The target is a cyclophilin-like domain-containing protein from Alphaproteobacteria, possibly a single domain of it: MAQEQIRISSDWGEVTATLADNKAAHALLEMLPLTIDMRDHLRQEKTGHLPSDLPELTRQRDFSTGTLGLWNSNHVVIYYSSGSVPAPGIIILGQITGDVSVFDQPGNVTVELTRLD

The starting design is a 71-residue minibinder: QTIEEYIEDDPVAKALYAEVKEAFKKGKLEKLPKNLLRLMALLIAEFLGEDFSEKYTVAERIKIIENFLSQ

Computed backbone of the complex, before any changes:
């Protein structure tokens, strides 16, 4: 199967991410292109609001640097550090394959998510 | 301003606060994932306008949380 990739572009730089093979990541892909205003959260993540809910599936609490996650049904999260979230956890949408440290700085950032093909 | 008002538009912080409060009520803060203790201690410091150290031990983070929640 072809592995789906997306581009995440911002004033701080551009990275790619490989999407997970699950229904939530597929639904995210169907919404692209998106422009999302993201804010910094608790010195571990950038978070932003999606225009629509993604479908529910198994959640987990732990994440690694570069995880692309979903909080609730409609908050996409870029994790620029490793750690844990409170219950009920996040859905894993994908993994950033470039330098996620471009997001490891304070402040808000507008990102554009586009398909890489 | 209350901490509840401070975090009202932050769904992760609300979930964090709810989980930590429940653990505190049950006397089980030490059972929480260590990163949740860090996040809650950081949230408290931000709310109070106080310095936060990444070098706090687990015990120091628990103390910060207990002091805040026992008020």
């Amino acid at each position: 199967m072809a592995q789906e990739q997306i581009r995440i572009s911002s004033d701080w730089g551009e990275v790619t991410a490989t999407l997970a093979d699950n229904k939530a990541a597929h639904a995210l892909l169907e919404m692209l292109p998106l422009t999302i205003d993201m804010r910094d959260h608790l010195r571990q993540e950038k978070t932003g609001h999606l225009p629509s809910d993604l479908p529910e599936l198994t959640r987990q609490r732990d994440f690694s640097t570069g995880t692309l996650g979903l909080w609730n049904s409609n908050h996409v999260v870029i994790y620029y550090s490793s750690g844990s979230v409170p219950a009920p956890g996040i859905i894993i949408l994908g993994q950033i394959t470039g330098d996620v440290s471009v997001f490891d700085q304070p402040g808000n950032v507008t990102v554009e998510l586009t398909r890489l093909d | 301003q209350t901490i509840e008002e401070y975090i009202e538009d932050d769904p992760v912080a609300k979930a964090l606060y709810a989980e930590v409060k429940e653990a505190f009520k049950k006397g089980k803060l030490e059972k929480l994932p260590k990163n949740l203790l860090r996040l809650m201690a950081l949230l408290i410091a931000e709310f109070l306008g106080e310095d936060f150290s990444e070098k706090y031990t687990v015990a120091e983070r628990i103390k910060i949380i207990e002091n805040f929640l026992s008020q």

The target's site combines strand residues Arg39, His41, Gln44, Glu45, Trp71 and His75 with loop residues Leu42, Arg43, Arg61, Asn72 and Gly83 to Ala87. The binder meets it with helices 2 and 3 and a loop. All structures and binding effects here are computed, not measured. Each variant is built on and compared with the baseline, the best design so far, and every mutation is in the binder.

## Variant 1: E19L

Up, down or flat: where does E19L send predicted binding?

Result: Far down, with no reliable binding pose. Glu19, in binder helix 2, forms a salt bridge with target Arg61 and a hydrogen bond to the Ala87 backbone. Leucine can make neither, which probably costs the binder an anchor.

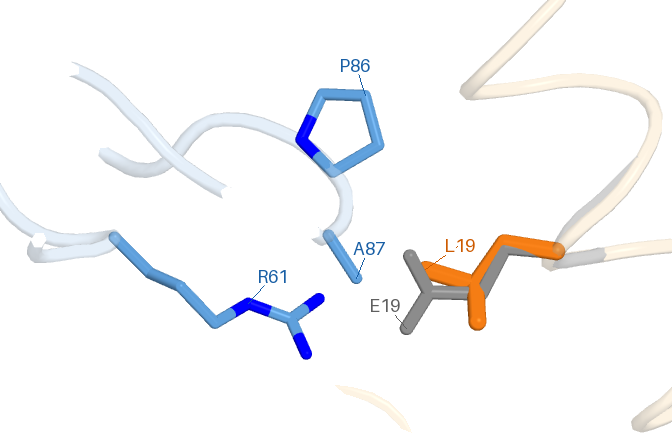
E19L on the baseline's pose near target Arg61, Pro86 and Ala87, with the old side chain gray, the new one orange and target residues blue. The close-ups each come from a single predicted structure, whose polar contacts are dashed; the discussion ignores those that don't recur across predictions.

## Variant 2: P33K

Is P33K a good or bad idea for predicted binding?

Result: A very bad one, leaving the pose uncertain. Binder loop residue Pro33 only grazes target Arg61 and Ser84, so lost contacts explain little. Proline may hold the loop's shape, or lysine may be repelled by Arg61.

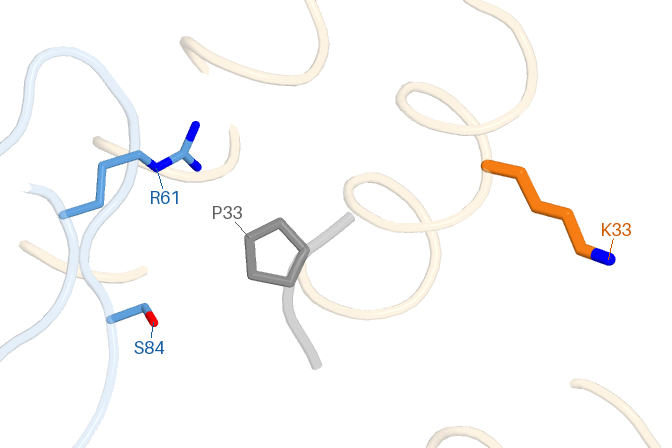
P33K on the baseline's pose, beside target Arg61 and Ser84.

## Variant 3: P11K

Is P11K tolerated without loss of predicted affinity?

Result: Yes, it is about unchanged, and the baseline stays. Pro11, in binder helix 2, rests on target Trp71, whereas lysine just brushes Trp71 and Asn72. This packing appears dispensable.

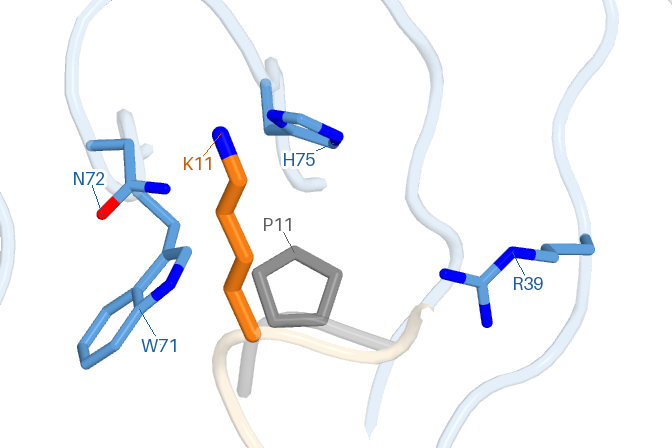
P11K with target Trp71 and Asn72.

## Variant 4: E19K, L36I, L42F

Do E19K, L36I and L42F together predict a stronger binder, a weaker one or no change?

Result: A much weaker binder, with no dependable pose. In binder helix 3, Leu36 had packed against target Val85 and Pro86, and Leu42 against target Leu42 and Arg43. Lys19 reverses the charge facing target Arg61, a plausible cause, though the mutations cannot be separated.

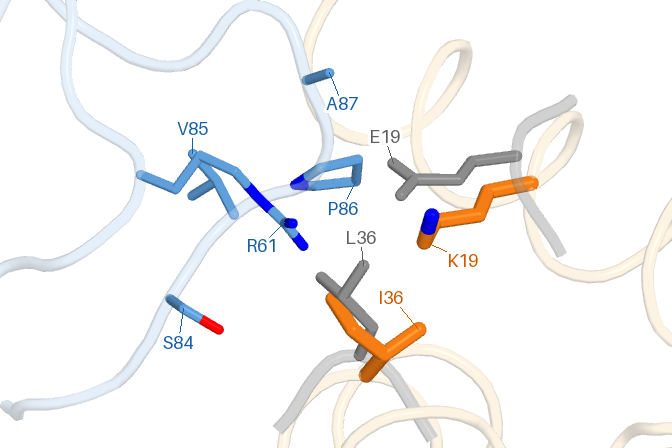
L36I and E19K near target Arg61, Val85 and Pro86.

## Variant 5: V12L, L36M, L43A

What impact do V12L, L36M and L43A have on modelled binding strength?

Result: Essentially none, so the baseline stands. In binder helix 2, Leu12 keeps valine's contacts with target His41, Trp71 and Pro86. In helix 3, Met36 trades target Val85 for Ser84, and Ala43 gives up a faint touch on target Leu42. All three remain nonpolar, which may explain the tolerance.

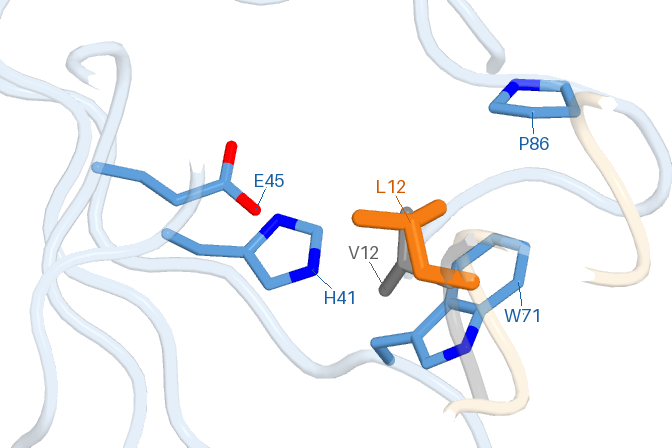
V12L among target His41, Trp71 and Pro86.

## Variant 6: N35K

Does N35K move predicted binding up, down or neither?

Result: Neither, and it is not kept. Asn35, in binder helix 3, hydrogen-bonds to target Gln44 and the Ser84 backbone. Lysine gives these up for a salt bridge with target Asp62, while binder Asp9 pairs with target Arg39. Gains and losses seem to cancel.

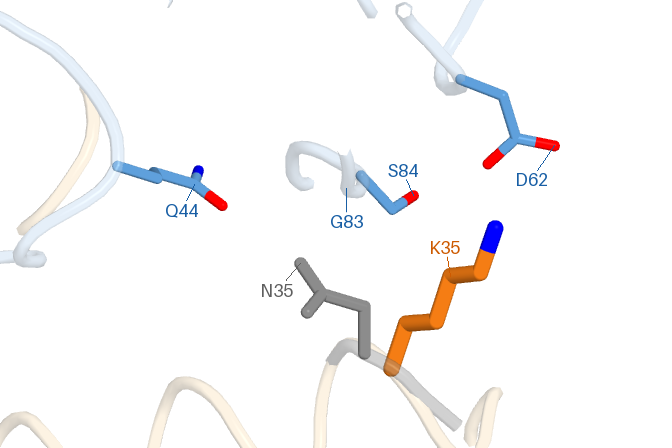
N35K with target Gln44, Asp62 and Ser84.

## Variant 7: D10Y, A13L, L36F

D10Y, A13L and L36F together: good idea or bad for predicted affinity?

Result: Good, as it rises and this becomes the baseline. In the binder's loop, Asp10 had hydrogen-bonded to target His41; Tyr10 instead lies against target Arg39 and hydrogen-bonds to it. In helix 2, Leu13 reaches target Leu42, where alanine only skimmed His41. Phe36 adds target Ser84 to its packing. Larger side chains may cover the site better, but no one mutation can take the credit.

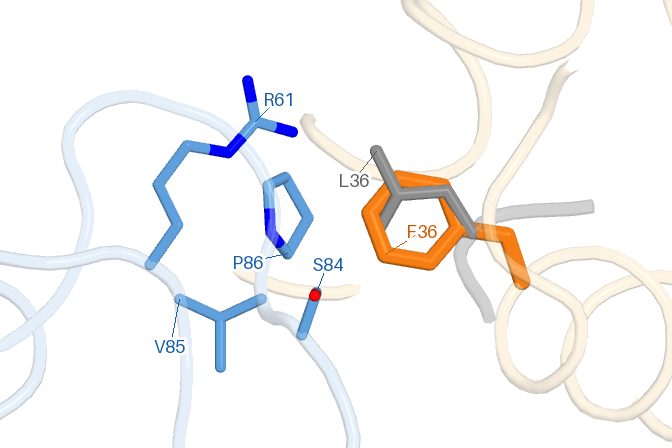
L36F against target Ser84, Val85 and Pro86.

## Variant 8: L16M, E19W, N35T

Can the binder take L16M, E19W and N35T without losing predicted affinity?

Result: No, the loss is large and no convincing pose emerges. Leu16, in binder helix 2, had scarcely reached target Pro86, and threonine is too short to copy asparagine's bonding exactly. Trp19 cannot form the salt bridge with target Arg61, making it a suspect, though not a proven one.

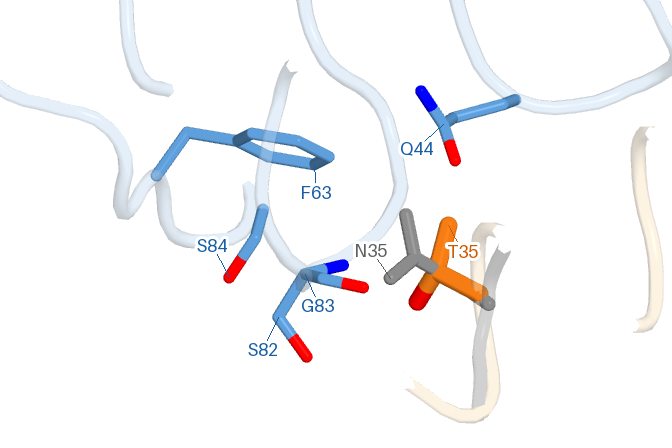
N35T on the baseline's pose, near target Gln44, Gly83 and Ser84.

## Variant 9: L42W

Which bin does the model choose for L42W: stronger, weaker or unchanged?

Result: Weaker. Binder Leu42 packs against both target Leu42 and Arg43, while tryptophan keeps only the first contact. Its broad, rigid ring probably fits this loop less well.

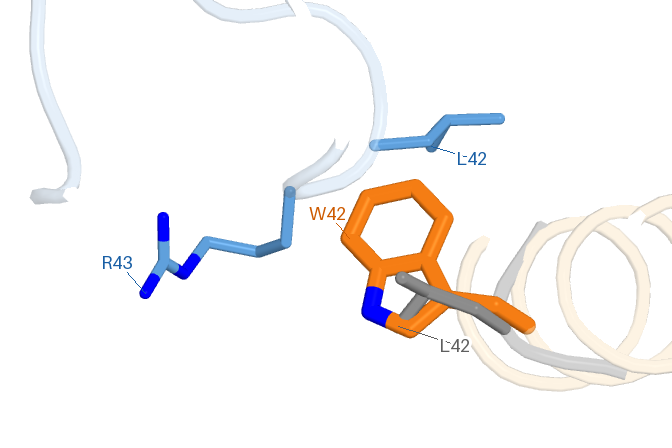
Binder mutation L42W facing target Leu42 and Arg43.

## Variant 10: P11F, P33R, F36Y

How do P11F, P33R and F36Y affect predicted binding strength?

Result: It falls steeply, and the pose is unresolved. Binder Pro11 was marginal to the interface, Pro33 lay against target Ser84, and Phe36 covered target Ser84 to Pro86. A positive charge replacing Pro33 again accompanies a collapse, but the new ring at 11 or hydroxyl at 36 could also contribute.

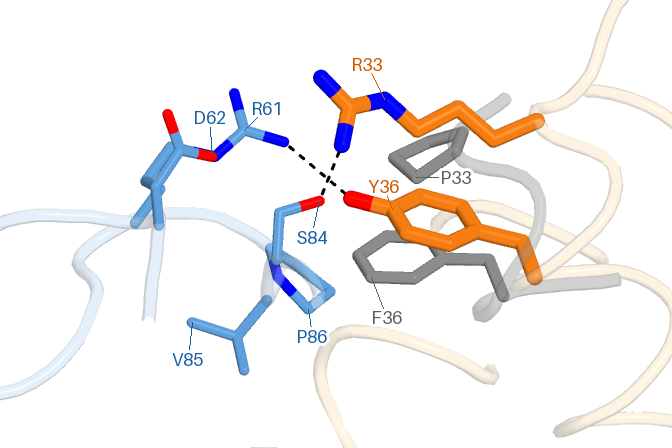
F36Y and P33R near target Arg61, Ser84 and Pro86.

## Variant 11: L39Q

Is predicted binding up, down or flat with L39Q?

Result: Far up, giving a new baseline. Leu39, in binder helix 3, packs against target Leu42 and Gln44. Glutamine preserves both contacts and adds a hydrogen bond to Gln44, although binder Tyr10 loses its bond to target Arg39. The spot apparently suits a side chain that packs along its stem and ends in a polar group.

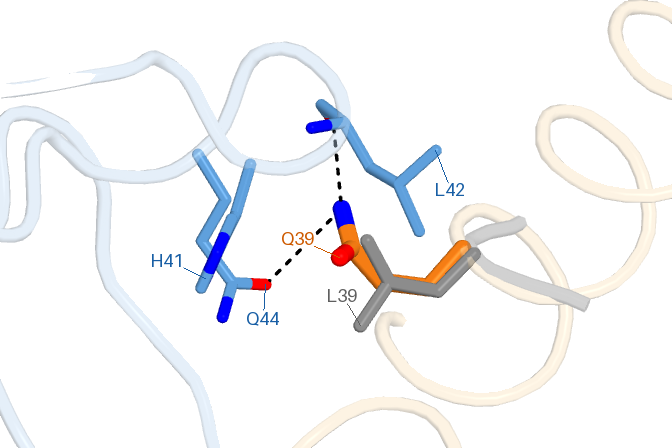
L39Q beside target Leu42 and Gln44.

## Variant 12: N35S

Is N35S a good move for modelled binding?

Result: Yes, affinity is predicted to rise, and Ser35 joins the baseline. Serine keeps the contact with target Gly83 and the bond to the Ser84 backbone, but lets go of Gln44. Binder Arg38 now bonds to that Gln44, and binder Gln39 to the Ser84 backbone. The shorter side chain may give its neighbours room to settle.

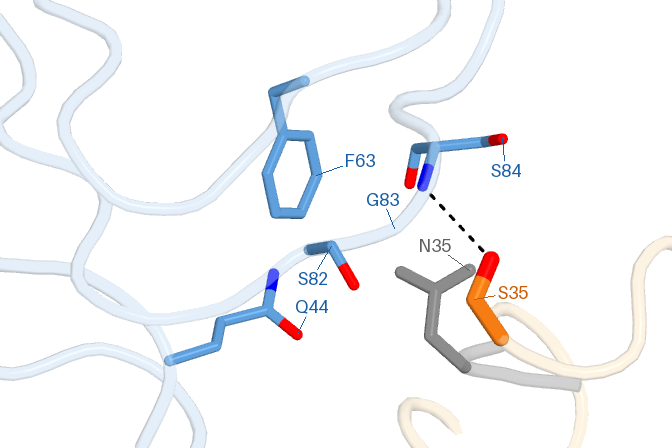
N35S with target Gln44, Gly83 and Ser84.

## Variant 13: F36S

Does predicted affinity survive F36S intact?

Result: No, it drops. Binder Phe36 covers target Ser84, Val85 and Pro86, whereas serine hardly reaches Ser84. New hydrogen bonds from binder Tyr10 and Ser35 apparently cannot make up for the lost hydrophobic packing.

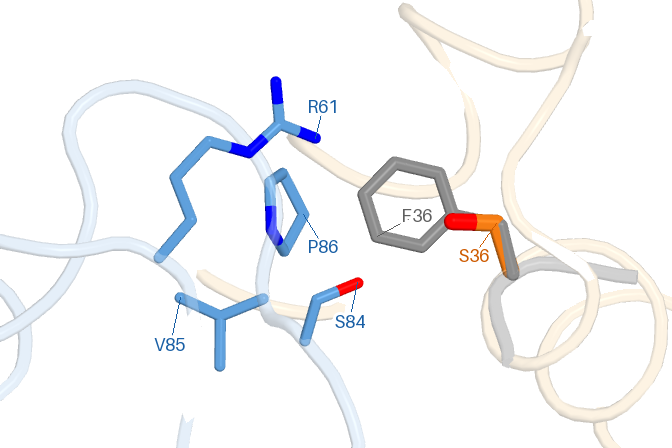
F36S opposite target Ser84, Val85 and Pro86.

## Variant 14: F36L

Is F36L predicted to bind more strongly, more weakly or the same?

Result: More strongly, so the original leucine returns to the baseline. It packs against target Val85 and Pro86, while binder Ser35 takes over the contact with Ser84. Leucine seems to supply enough nonpolar surface with less bulk. This also suggests that variant 7 owed its gain to Tyr10, Leu13 or both, though the surroundings have since changed.

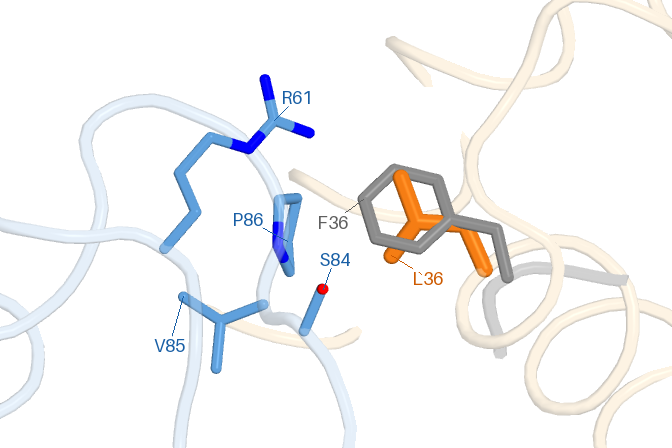
F36L opposite target Ser84, Val85 and Pro86.

## Variant 15: A15L

What does A15L do to computed binding strength?

Result: It decreases sharply. Position 15, in binder helix 2, touches target Trp71 and Pro86 with either side chain. With leucine, however, binder Leu13, Glu19 and Ser35 lose packing against target His41, Pro86 and Ser84, respectively. The extra bulk probably wedges the surfaces apart.

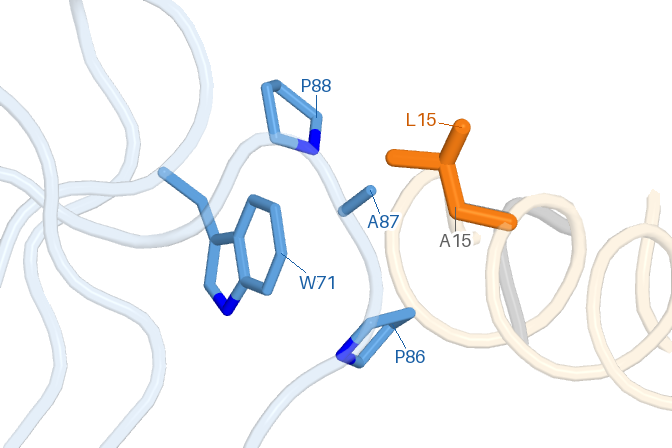
A15L next to target Trp71 and Pro86.

## Variant 16: L13I

Up, down or flat: what is predicted for L13I?

Result: Flat, and the baseline keeps Leu13. Both side chains lie against target His41 and Leu42. They match in size and hydrophobicity, and the different branching seems to matter little.

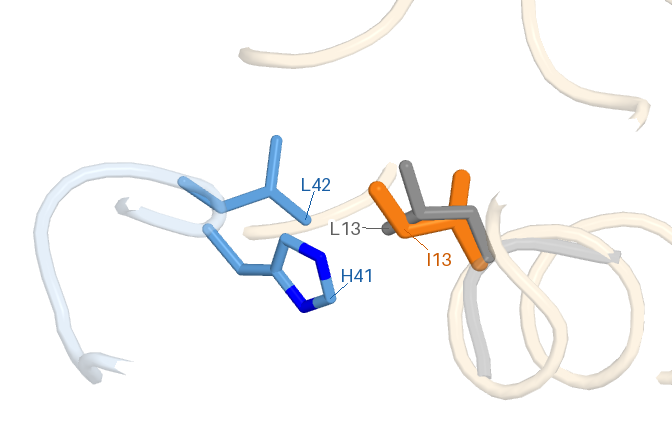
L13I against target His41 and Leu42.

## Variant 17: Q39L

Good idea or bad: how does Q39L fare in the model?

Result: Very bad, with a large fall in predicted binding. Leucine still packs against target Leu42 and Gln44, but lacks glutamine's hydrogen bonds to Gln44 and the Ser84 backbone. Several other packing contacts also slip. Mirroring variant 11, this supports the value of an amide at binder position 39.

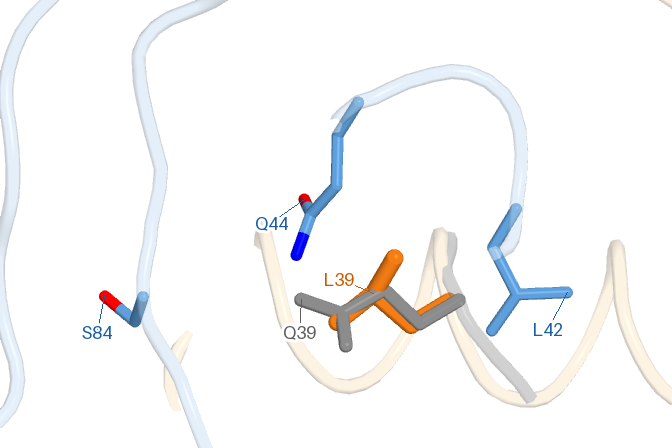
Q39L with target Leu42, Gln44 and Ser84.

## Variant 18: L16P

Is L16P tolerated, as far as predicted affinity goes?

Result: No, it plunges, and the model finds no trustworthy pose. Binder Leu16 only brushes target Leu42 and Pro86, so the cause is probably structural. Proline lacks the backbone NH that a helix needs, and may distort helix 2.

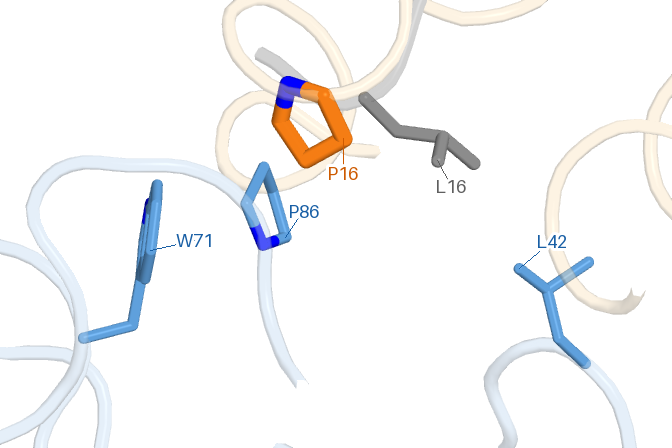
L16P on the baseline's pose, near target Leu42, Trp71 and Pro86.

## Variant 19: L13Y

Where does the prediction place L13Y: stronger, weaker or unchanged?

Result: About unchanged, so it is not adopted. Tyrosine packs against target His41 and Leu42 as leucine does, suggesting there is room for a ring. Binder Asp9 gains a backbone hydrogen bond with target Arg39, perhaps offsetting the loss of binder Gln39's bond to target Gln44.

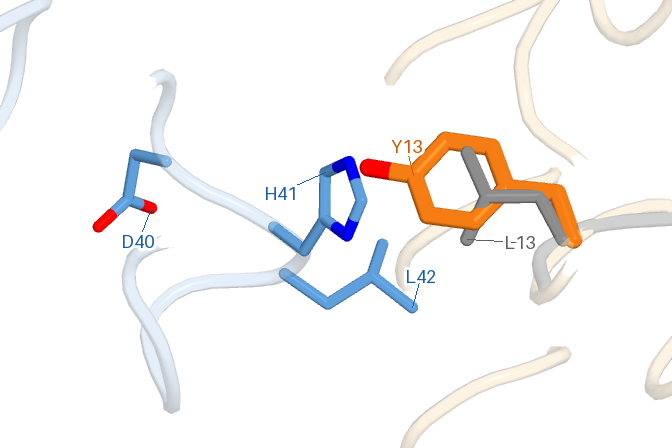
L13Y beside target His41 and Leu42.

## The final design

The best design is variant 14, which carries D10Y, A13L, N35S and L39Q. It is predicted to bind far better than the start, with a confidently modelled interface: QTIEEYIEDYPVLKALYAEVKEAFKKGKLEKLPKSLLRQMALLIAEFLGEDFSEKYTVAERIKIIENFLSQ

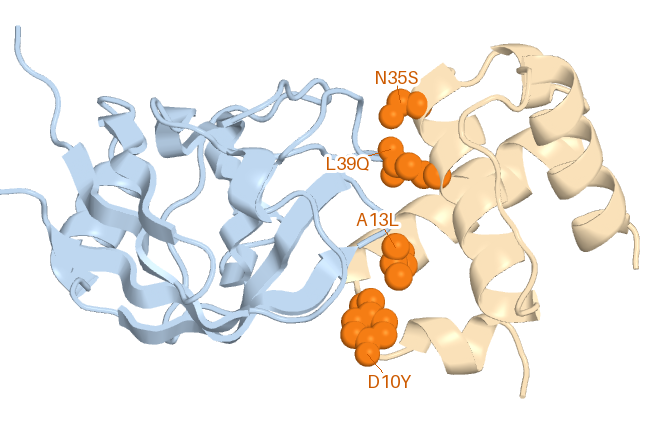
The final complex, with the target pale blue, the binder pale orange and side chains that differ from the start as orange spheres.

## What this target wants

The predictions favor well-placed polar groups around closely fitted nonpolar packing. Binder Glu19 pairs with target Arg61 and the Ala87 backbone, and every variant replacing it fares far worse. Gln39 links target Gln44 and the Ser84 backbone, and is strongly preferred to leucine. A small serine suits position 35, beside target Gly83 and Ser84. Binder Arg38 and Tyr10 add bonds to target Gln44 and Arg39, respectively, though neither is tested alone.

For packing, the model favors little alanine at 15, against target Trp71 and Pro86, with Val12 alongside. It prefers leucine at 36, over target Val85 and Pro86, and at 42, against target Leu42 and Arg43. Position 13 accepts leucine, isoleucine or tyrosine against target His41 and Leu42.

The predictions argue against extra bulk at 15 or 42, a small polar residue at 36, proline within helix 2 at 16, and a positive charge in place of Pro33. Those last two positions show that even a residue with little target contact can be costly to change.